The target is the protein-glutamine gamma-glutamyltransferase-like C-terminal domain-containing protein from unclassified Methylococcaceae.

Target sequence: MLLALYVFRKQTPVLDKAQIYYARACQKLAKTGLVKQDTEGANDFALRVSAELPNIAGSFVHITQLYVQVRYEKEPEAMNLEKLKASASDFRVSKKD

Starting antibody Fv, with heavy (H:) and light (L:) chains each numbered sequentially: VH: EVQLQESGPSLVKPSQTLSLTCSVTGDSITNSVWSWIRKFPGNKLEYMGYIVSGGSTAYHPSLKSRISITRDTSKNQYYLQLNSVTTEDTATYYCARQFGDYWGQGTSVTVSS VL: DIVLTQSPATLSVTPGDSVSLSCRASQSVSTLLHWYQQKSHESPRLLIKYADERASGIPSRFSGSGSGTDFTLSINSVETEDFGMYFCQQNRSFPFTFGGGTKLEIK

The two are predicted to dock like this:
Amino acid sequence: MLLALYVFRKQTPVLDKAQIYYARACQKLAKTGLVKQDTEGANDFALRVSAELPNIAGSFVHITQLYVQVRYEKEPEAMNLEKLKASASDFRVSKKD
Amino acid sequence: EVQLQESGPSLVKPSQTLSLTCSVTGDSITNSVWSWIRKFPGNKLEYMGYIVSGGSTAYHPSLKSRISITRDTSKNQYYLQLNSVTTEDTATYYCARQFGDYWGQGTSVTVSS
Amino acid sequence: DIVLTQSPATLSVTPGDSVSLSCRASQSVSTLLHWYQQKSHESPRLLIKYADERASGIPSRFSGSGSGTDFTLSINSVETEDFGMYFCQQNRSFPFTFGGGTKLEIK
Repeated sequence: MLLALYVFRKQTPVLDKAQIYYARACQKLAKTGLVKQDTEGANDFALRVSAELPNIAGSFVHITQLYVQVRYEKEPEAMNLEKLKASASDFRVSKKD
Repeated sequence: EVQLQESGPSLVKPSQTLSLTCSVTGDSITNSVWSWIRKFPGNKLEYMGYIVSGGSTAYHPSLKSRISITRDTSKNQYYLQLNSVTTEDTATYYCARQFGDYWGQGTSVTVSS
Repeated sequence: DIVLTQSPATLSVTPGDSVSLSCRASQSVSTLLHWYQQKSHESPRLLIKYADERASGIPSRFSGSGSGTDFTLSINSVETEDFGMYFCQQNRSFPFTFGGGTKLEIK
């Protein structure tokens, strides 16, 4: 019980932050009409963004790679969450993109 | 391990269409963005464009009127067509996964009369 | 288009030397700057992705740094197999572009 609560508390803040940062990037895309579907995986969405908006394909593929690494790798690098935060913050979608 | 291999003619006459094939092993072409890149004499690299799994493409603006990138998922291959070639299209052509994490061996193409 | 300017054009060194190669972008590419090595008669090989992340299988003597417009590839204690061409590439803005390259050659 105490170990399960400890593990839950350690993992939840990292996963919550990663989801928040990824969601910020997705919200910027949604404002242009490109909305991630609930049934769509993060990698599949990155392919669709690359198809629709080539000018930001590199940026969003990077954000997606960082998100997937933080969320799903057994022992992600400590810097990946901070890189995700920075990349999502720097992410810009213009109407020309 | 992912491997890419280009194939096609090494000599093409001006005004003809250059057609190249990239054969991919070790990964499905449905999983990534797939690129064509060329290197001119004098070590100048140009990113030509890409195709994603659904068939959508992005092309360098200077090539947009004469380039086509297509794929055949059943063969795990994707293709380059470059129409109306001139001697300025003489280069080594590479296929690459994503934006360059794995590259093919390259194929040298000369455009000459 | 974003122009990437690499300097020096040629760098002559003795094995064991440590060197730095420069890539400068005409406008910010954030950290979306990648480094490739191309030896004679070979295809390019990804060394560093996203400014500072070594690609799989790349020796630790290679490192990258920078963000925005100024980027550096560092090679600590150059080995004989390191001689060849080095290119930077940005994928921040389409069309994606490459630098003109730096030739690393034996002195």

All structures and binding effects described here are predicted by computation, and none comes from an experiment.

The first round changes H:Val52 to Ile in CDR-H2, and the predicted verdict is a greatly impaired binder. Both side chains rest against target Ala51, but neighboring contacts shift. H:Ser56 loses target Ala51, H:Phe99 loses target Val61, and L:Tyr50 loses its hydrogen bond to target Gln65. New contacts from L:Glu53 to target His62 and from L:Phe94 to target Asn55 apparently do not compensate. The extra bulk may alter how the antibody sits, and the starting design remains the parent.

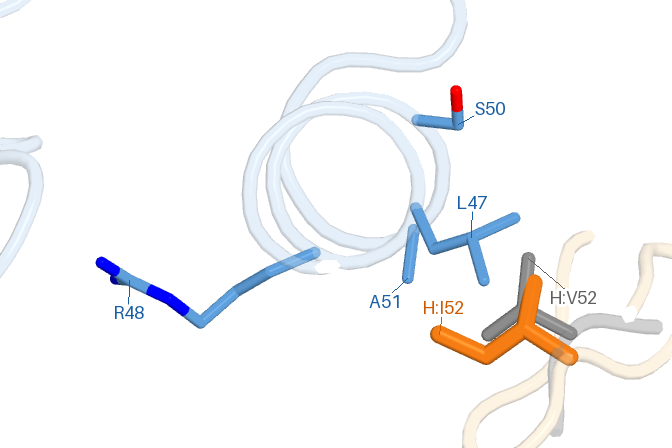
H:Val52 to Ile near target Leu47, Ser50 and Ala51, with the old side chain gray, the new one orange and target residues blue. These views use one predicted model apiece and draw its polar contacts as dashes; the description keeps to bonds found in a majority of the models.

For L:Arg92 to Tyr with L:Phe94 to Ile, both in CDR-L3, the model returns severely impaired binding. In the parent, L:Arg92 only grazes target Asn55 and Ser59, whereas L:Phe94 lies against target Pro54 and hydrogen bonds through its backbone to target Asn55. The variant cannot be placed reliably on the target. Losing an aromatic ring beside proline is a plausible cause, but the two substitutions cannot be separated.

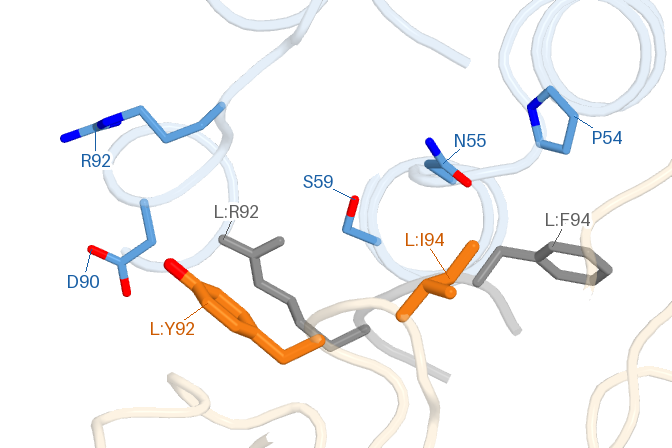
L:Arg92 to Tyr and L:Phe94 to Ile, with target Pro54, Asn55 and Ser59.

With H:Val52 to Thr and, in CDR-L3, L:Ser93 to Gln, the modelled association deteriorates sharply. Threonine puts a hydroxyl where valine meets the methyl group of target Ala51, and glutamine lengthens a side chain that hydrogen bonds to target Asn55. Either could be disruptive, but no dependable structure emerges to show how, and neither is kept.

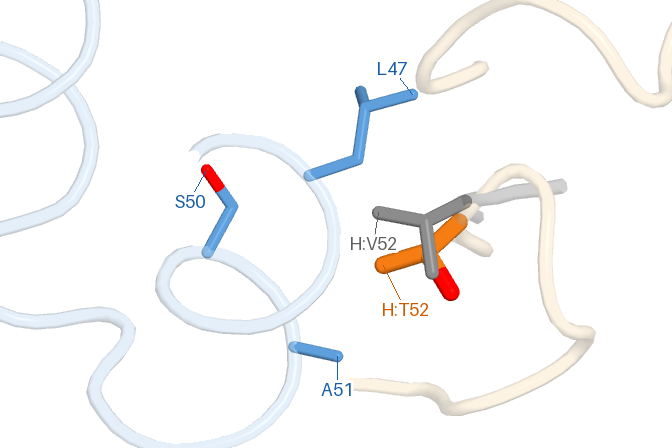
H:Val52 to Thr, with target Leu47, Ser50 and Ala51.

Under H:Tyr50 to Ile in CDR-H2 together with L:Phe94 to Val, predicted binding is far worse. In the parent both rings contact target Pro54, and H:Tyr50 also rests on target Ser50 and hydrogen bonds to its backbone. The smaller aliphatic replacements offer neither the rings nor the hydroxyl. This may explain the decline, although the variant's binding geometry is uncertain and each substitution's share is unknown.

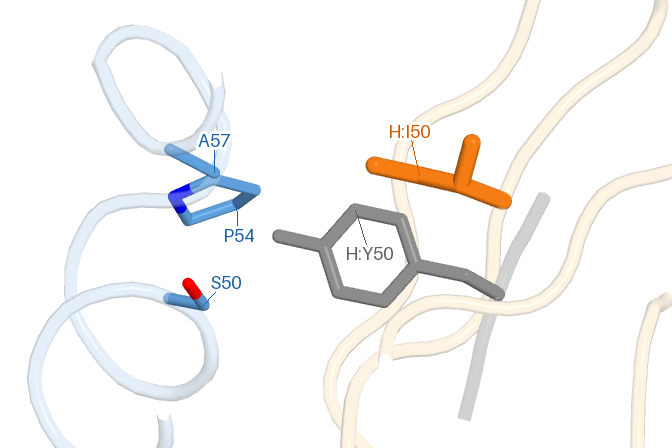
H:Tyr50 to Ile, with target Ser50, Pro54 and Ala57.

Assessed next is L:Phe94 to Trp alone, and this variant is predicted to bind much less strongly than the parent. Tryptophan retains the backbone hydrogen bond and covers target Pro54 and Asn55, while L:Asn91 reaches target Gly58. However, H:Ser56 separates from target Ala51, and H:Phe99 from target Ala57. The larger ring may gain local contact at the expense of the heavy chain's fit.

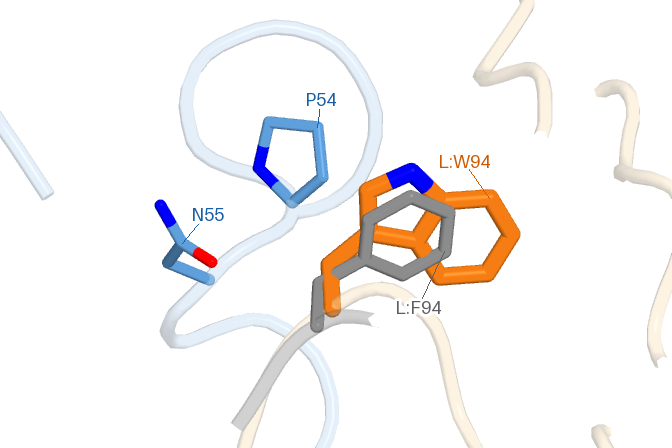
L:Phe94 to Trp, with target Pro54 and Asn55.

For L:Glu53 to Thr in CDR-L2, the computed verdict is an improved binder. A salt bridge to target Lys83 becomes a hydrogen bond to the same residue. Because neighboring L:Asp52 already pairs with that lysine, a short neutral partner may serve better than a second carboxylate, which is costly to strip of water. This variant becomes the parent.

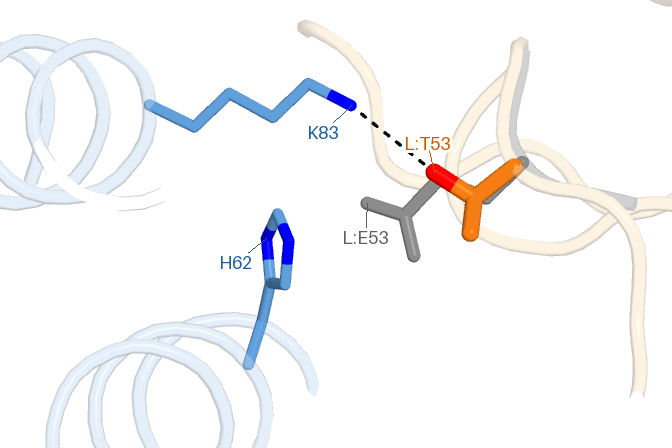
L:Glu53 to Thr, with target His62 and Lys83.

The model's output for H:Val52 to Ile on this new parent is greatly impaired binding. Valine here contacts target Ser50 and Ala51, whereas isoleucine contacts target Leu47 and Ala51. No contacts are lost elsewhere, so the size of the decline is not well explained, though it again suggests a poor fit for the longer side chain. Valine stays.

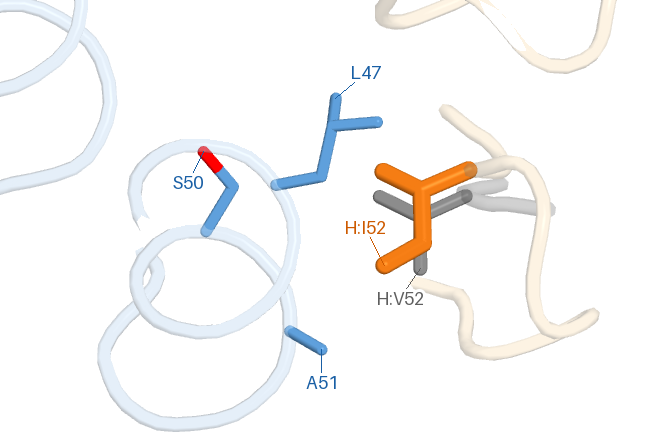
H:Val52 to Ile, with target Leu47, Ser50 and Ala51.

With L:Ser30 to Arg in CDR-L1, association is predicted to deteriorate. Serine only brushes target Asp90, while arginine lies along it and hydrogen bonds to its backbone, without forming a salt bridge. Meanwhile H:Tyr50 loses contact with target Pro54. The new interaction may not repay the cost of immobilizing a long, flexible side chain, and the substitution is dropped.

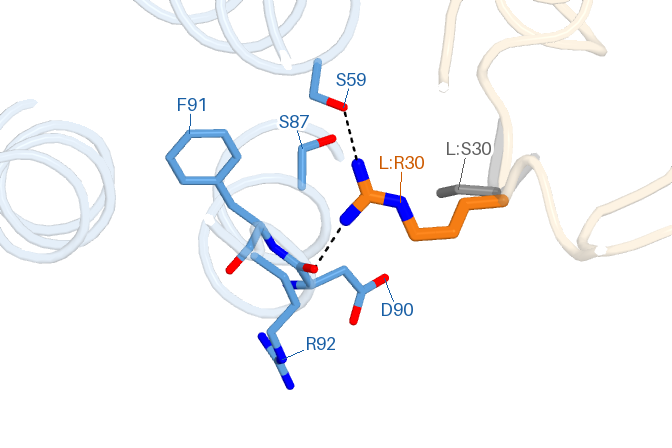
L:Ser30 to Arg, with target Ser59, Ser87 and Asp90.

Under H:Ser32 to Gly in CDR-H1, computed binding is much worse. Either residue makes only marginal contact with target Leu47, yet H:Tyr50 loses target Pro54 and L:Ser93 loses its hydrogen bond to target Asn55. The effect therefore appears indirect, perhaps because glycine loosens a loop that helps position the binding surface. The parent is unchanged.

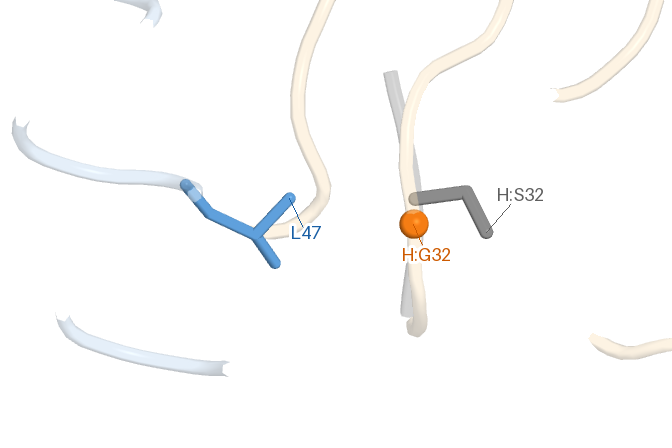
H:Ser32 to Gly, with target Leu47.

A variant combining H:Val33 to Leu in CDR-H1 with L:Ser93 to Asp is expected to bind more strongly than the parent. Leucine, like valine, just skims target Leu47 and Ser50, and aspartate gives up serine's hydrogen bond to target Asn55. In CDR-H3, H:Phe99 gains contact with target Gly58, while H:Tyr50 in CDR-H2 loses target Pro54. The antibody may settle closer against the target helix, but the contacts do not clearly explain the gain or assign it to either substitution. Both are carried into the new parent.

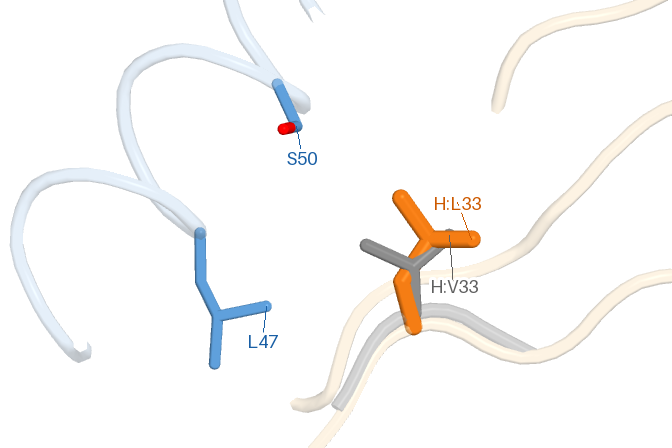
H:Val33 to Leu, with target Leu47 and Ser50.

The predicted verdict on L:Thr53 to Leu is an impaired binder. Threonine's hydrogen bond to target Lys83 disappears, and leucine finds no lasting contact in its place. A polar group seems better suited to the charged end of this lysine than a hydrocarbon, and threonine is retained.

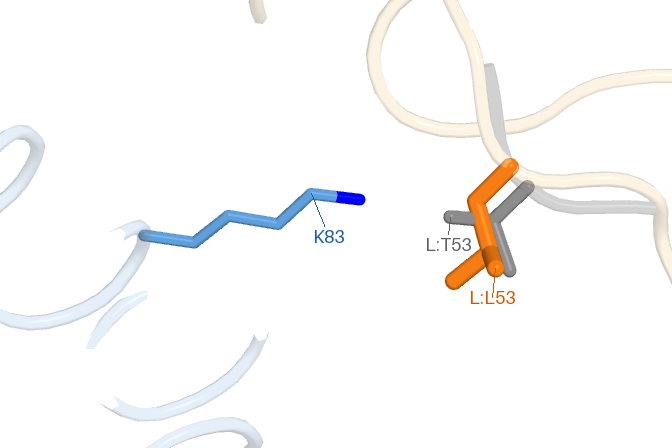
L:Thr53 to Leu, with target Lys83.

For H:Ala58 to Val in CDR-H2, the model reports essentially unaltered binding. Valine keeps alanine's contact with target Pro54 and extends to target Ala51, but H:Ser56 loses its own contact with that residue. One small contact appears to replace another, and the parent keeps alanine.

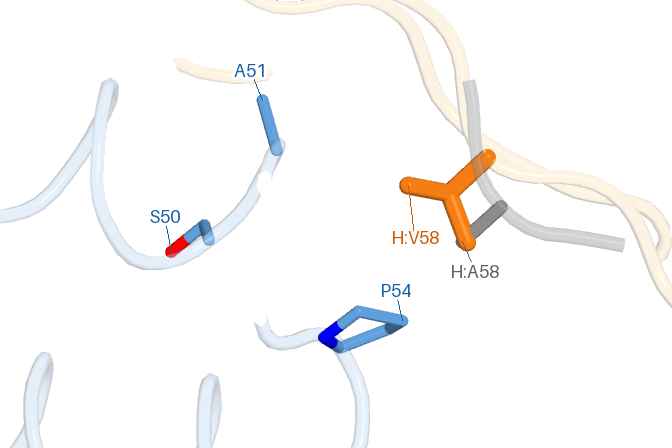
H:Ala58 to Val, with target Ser50, Ala51 and Pro54.

With H:Val52 to Ile and L:Phe94 to Trp together, the computed association weakens. In this parent, valine lies only loosely against target Leu47, Ser50 and Ala51. Isoleucine presses more closely on target Leu47 and Ala51, and H:Ser56 loses the latter. Tryptophan covers target Pro54 and Asn55, as phenylalanine now does. The added bulk seems to offer no net advantage, and the pair is not adopted.

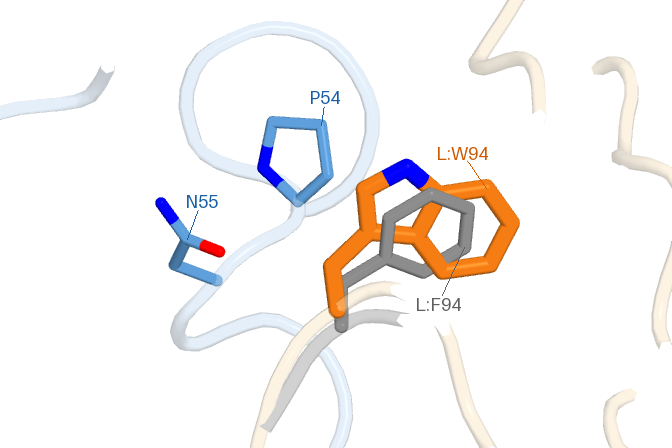
L:Phe94 to Trp, with target Pro54 and Asn55.

Under H:Asn31 to Arg in CDR-H1 with L:Phe94 to Trp, predicted binding is about the same. Arginine gives up asparagine's faint contact with target Leu47, tryptophan keeps target Pro54 and Asn55, and H:Ser56 again loses target Ala51. These contacts do not reveal why tryptophan is tolerated here, as both its companion substitution and the parent differ from its solo round. Neither substitution is carried forward.

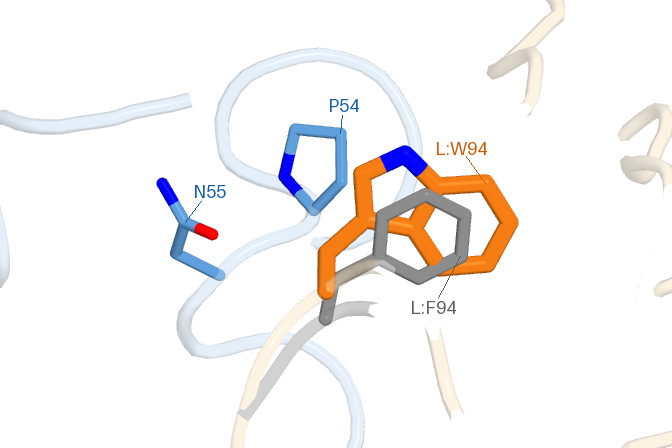
L:Phe94 to Trp beside target Pro54 and Asn55.

When H:Val52 to Ile is assessed with L:Asn91 to Leu in CDR-L3, the variant is predicted to bind about as strongly as the parent. Isoleucine again meets target Leu47 and Ala51, while leucine, like asparagine, hardly reaches target Gly58 and Ser59. H:Tyr50 regains target Pro54 as L:Phe94 loses it, and L:Phe96 gains target Gly58. This rearrangement may offset a cost of isoleucine, but neither substitution is tested alone on this parent, which stays in place.

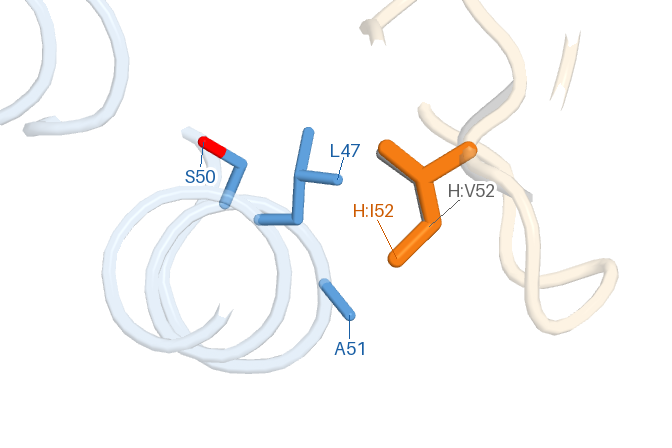
H:Val52 to Ile beside target Leu47, Ser50 and Ala51.

For L:Thr53 to Trp, the modelled verdict is an impaired binder. Tryptophan exchanges the hydrogen bond to target Lys83 for contact with target Leu66 and Gln69. L:Tyr50 gains packing against target Gln65, but L:Leu32 loses target His62. As with leucine at this position, the decline accompanies loss of the polar link to the lysine, which additional nonpolar surface apparently does not replace.

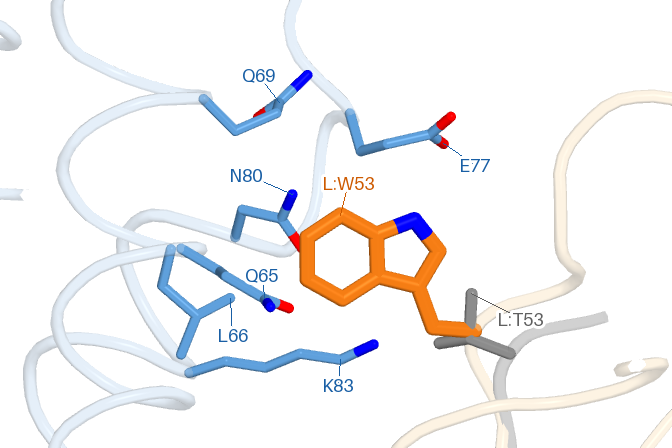
L:Thr53 to Trp, with target Gln65, Leu66, Gln69 and Lys83.

The best design overall carries L:Glu53 to Thr, H:Val33 to Leu and L:Ser93 to Asp. It is predicted to bind better than the starting antibody, and its interface is modelled with confidence.

Its sequence is: VH: EVQLQESGPSLVKPSQTLSLTCSVTGDSITNSLWSWIRKFPGNKLEYMGYIVSGGSTAYHPSLKSRISITRDTSKNQYYLQLNSVTTEDTATYYCARQFGDYWGQGTSVTVSS VL: DIVLTQSPATLSVTPGDSVSLSCRASQSVSTLLHWYQQKSHESPRLLIKYADTRASGIPSRFSGSGSGTDFTLSINSVETEDFGMYFCQQNRDFPFTFGGGTKLEIK

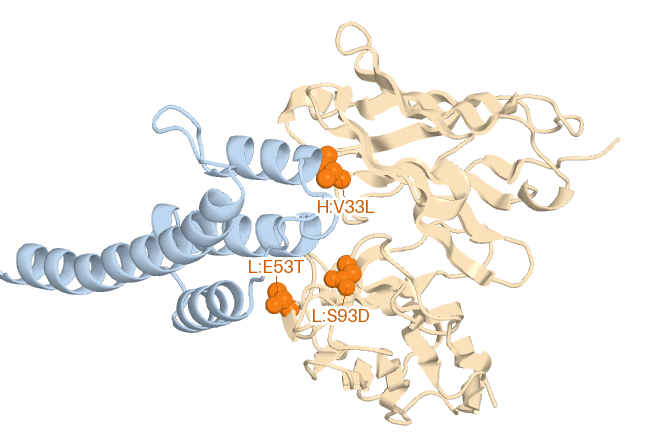
The whole final complex, with the target pale blue, the binder pale orange and side chains that differ from the start as orange spheres.

The predictions favor aromatic side chains around the target's Pro54–Asn55 loop and the adjoining helices. H:Tyr50 supplies a ring and a hydrogen bond at target Ser50, L:Phe94 covers the loop, and H:Phe99 lies over target Ala57, Gly58 and Val61. Nonpolar L:Leu32 and aromatic L:Tyr50 share target His62, with the tyrosine also hydrogen bonding to target Gln65. Near target Ala51 and Pro54, compact residues suffice: H:Val52, H:Ser56 and either alanine or valine at H:58.

Short polar side chains are favored opposite the target's charges. Target Lys83 is best served by acidic L:Asp52 beside neutral L:Thr53, and target Asp90 by L:Ser30, which hydrogen bonds to it in the final model. H:Leu33 and L:Asp93 are supported only as a pair. The predictions argue against large hydrophobic residues at L:53, arginine at L:30 and glycine at H:32, and, on evidence from paired substitutions only, against removing the rings at H:50 and L:94. Enlarging H:Val52 or L:Phe94 is at best neutral in combination and strongly unfavorable alone, so added contact does not by itself mean better predicted binding.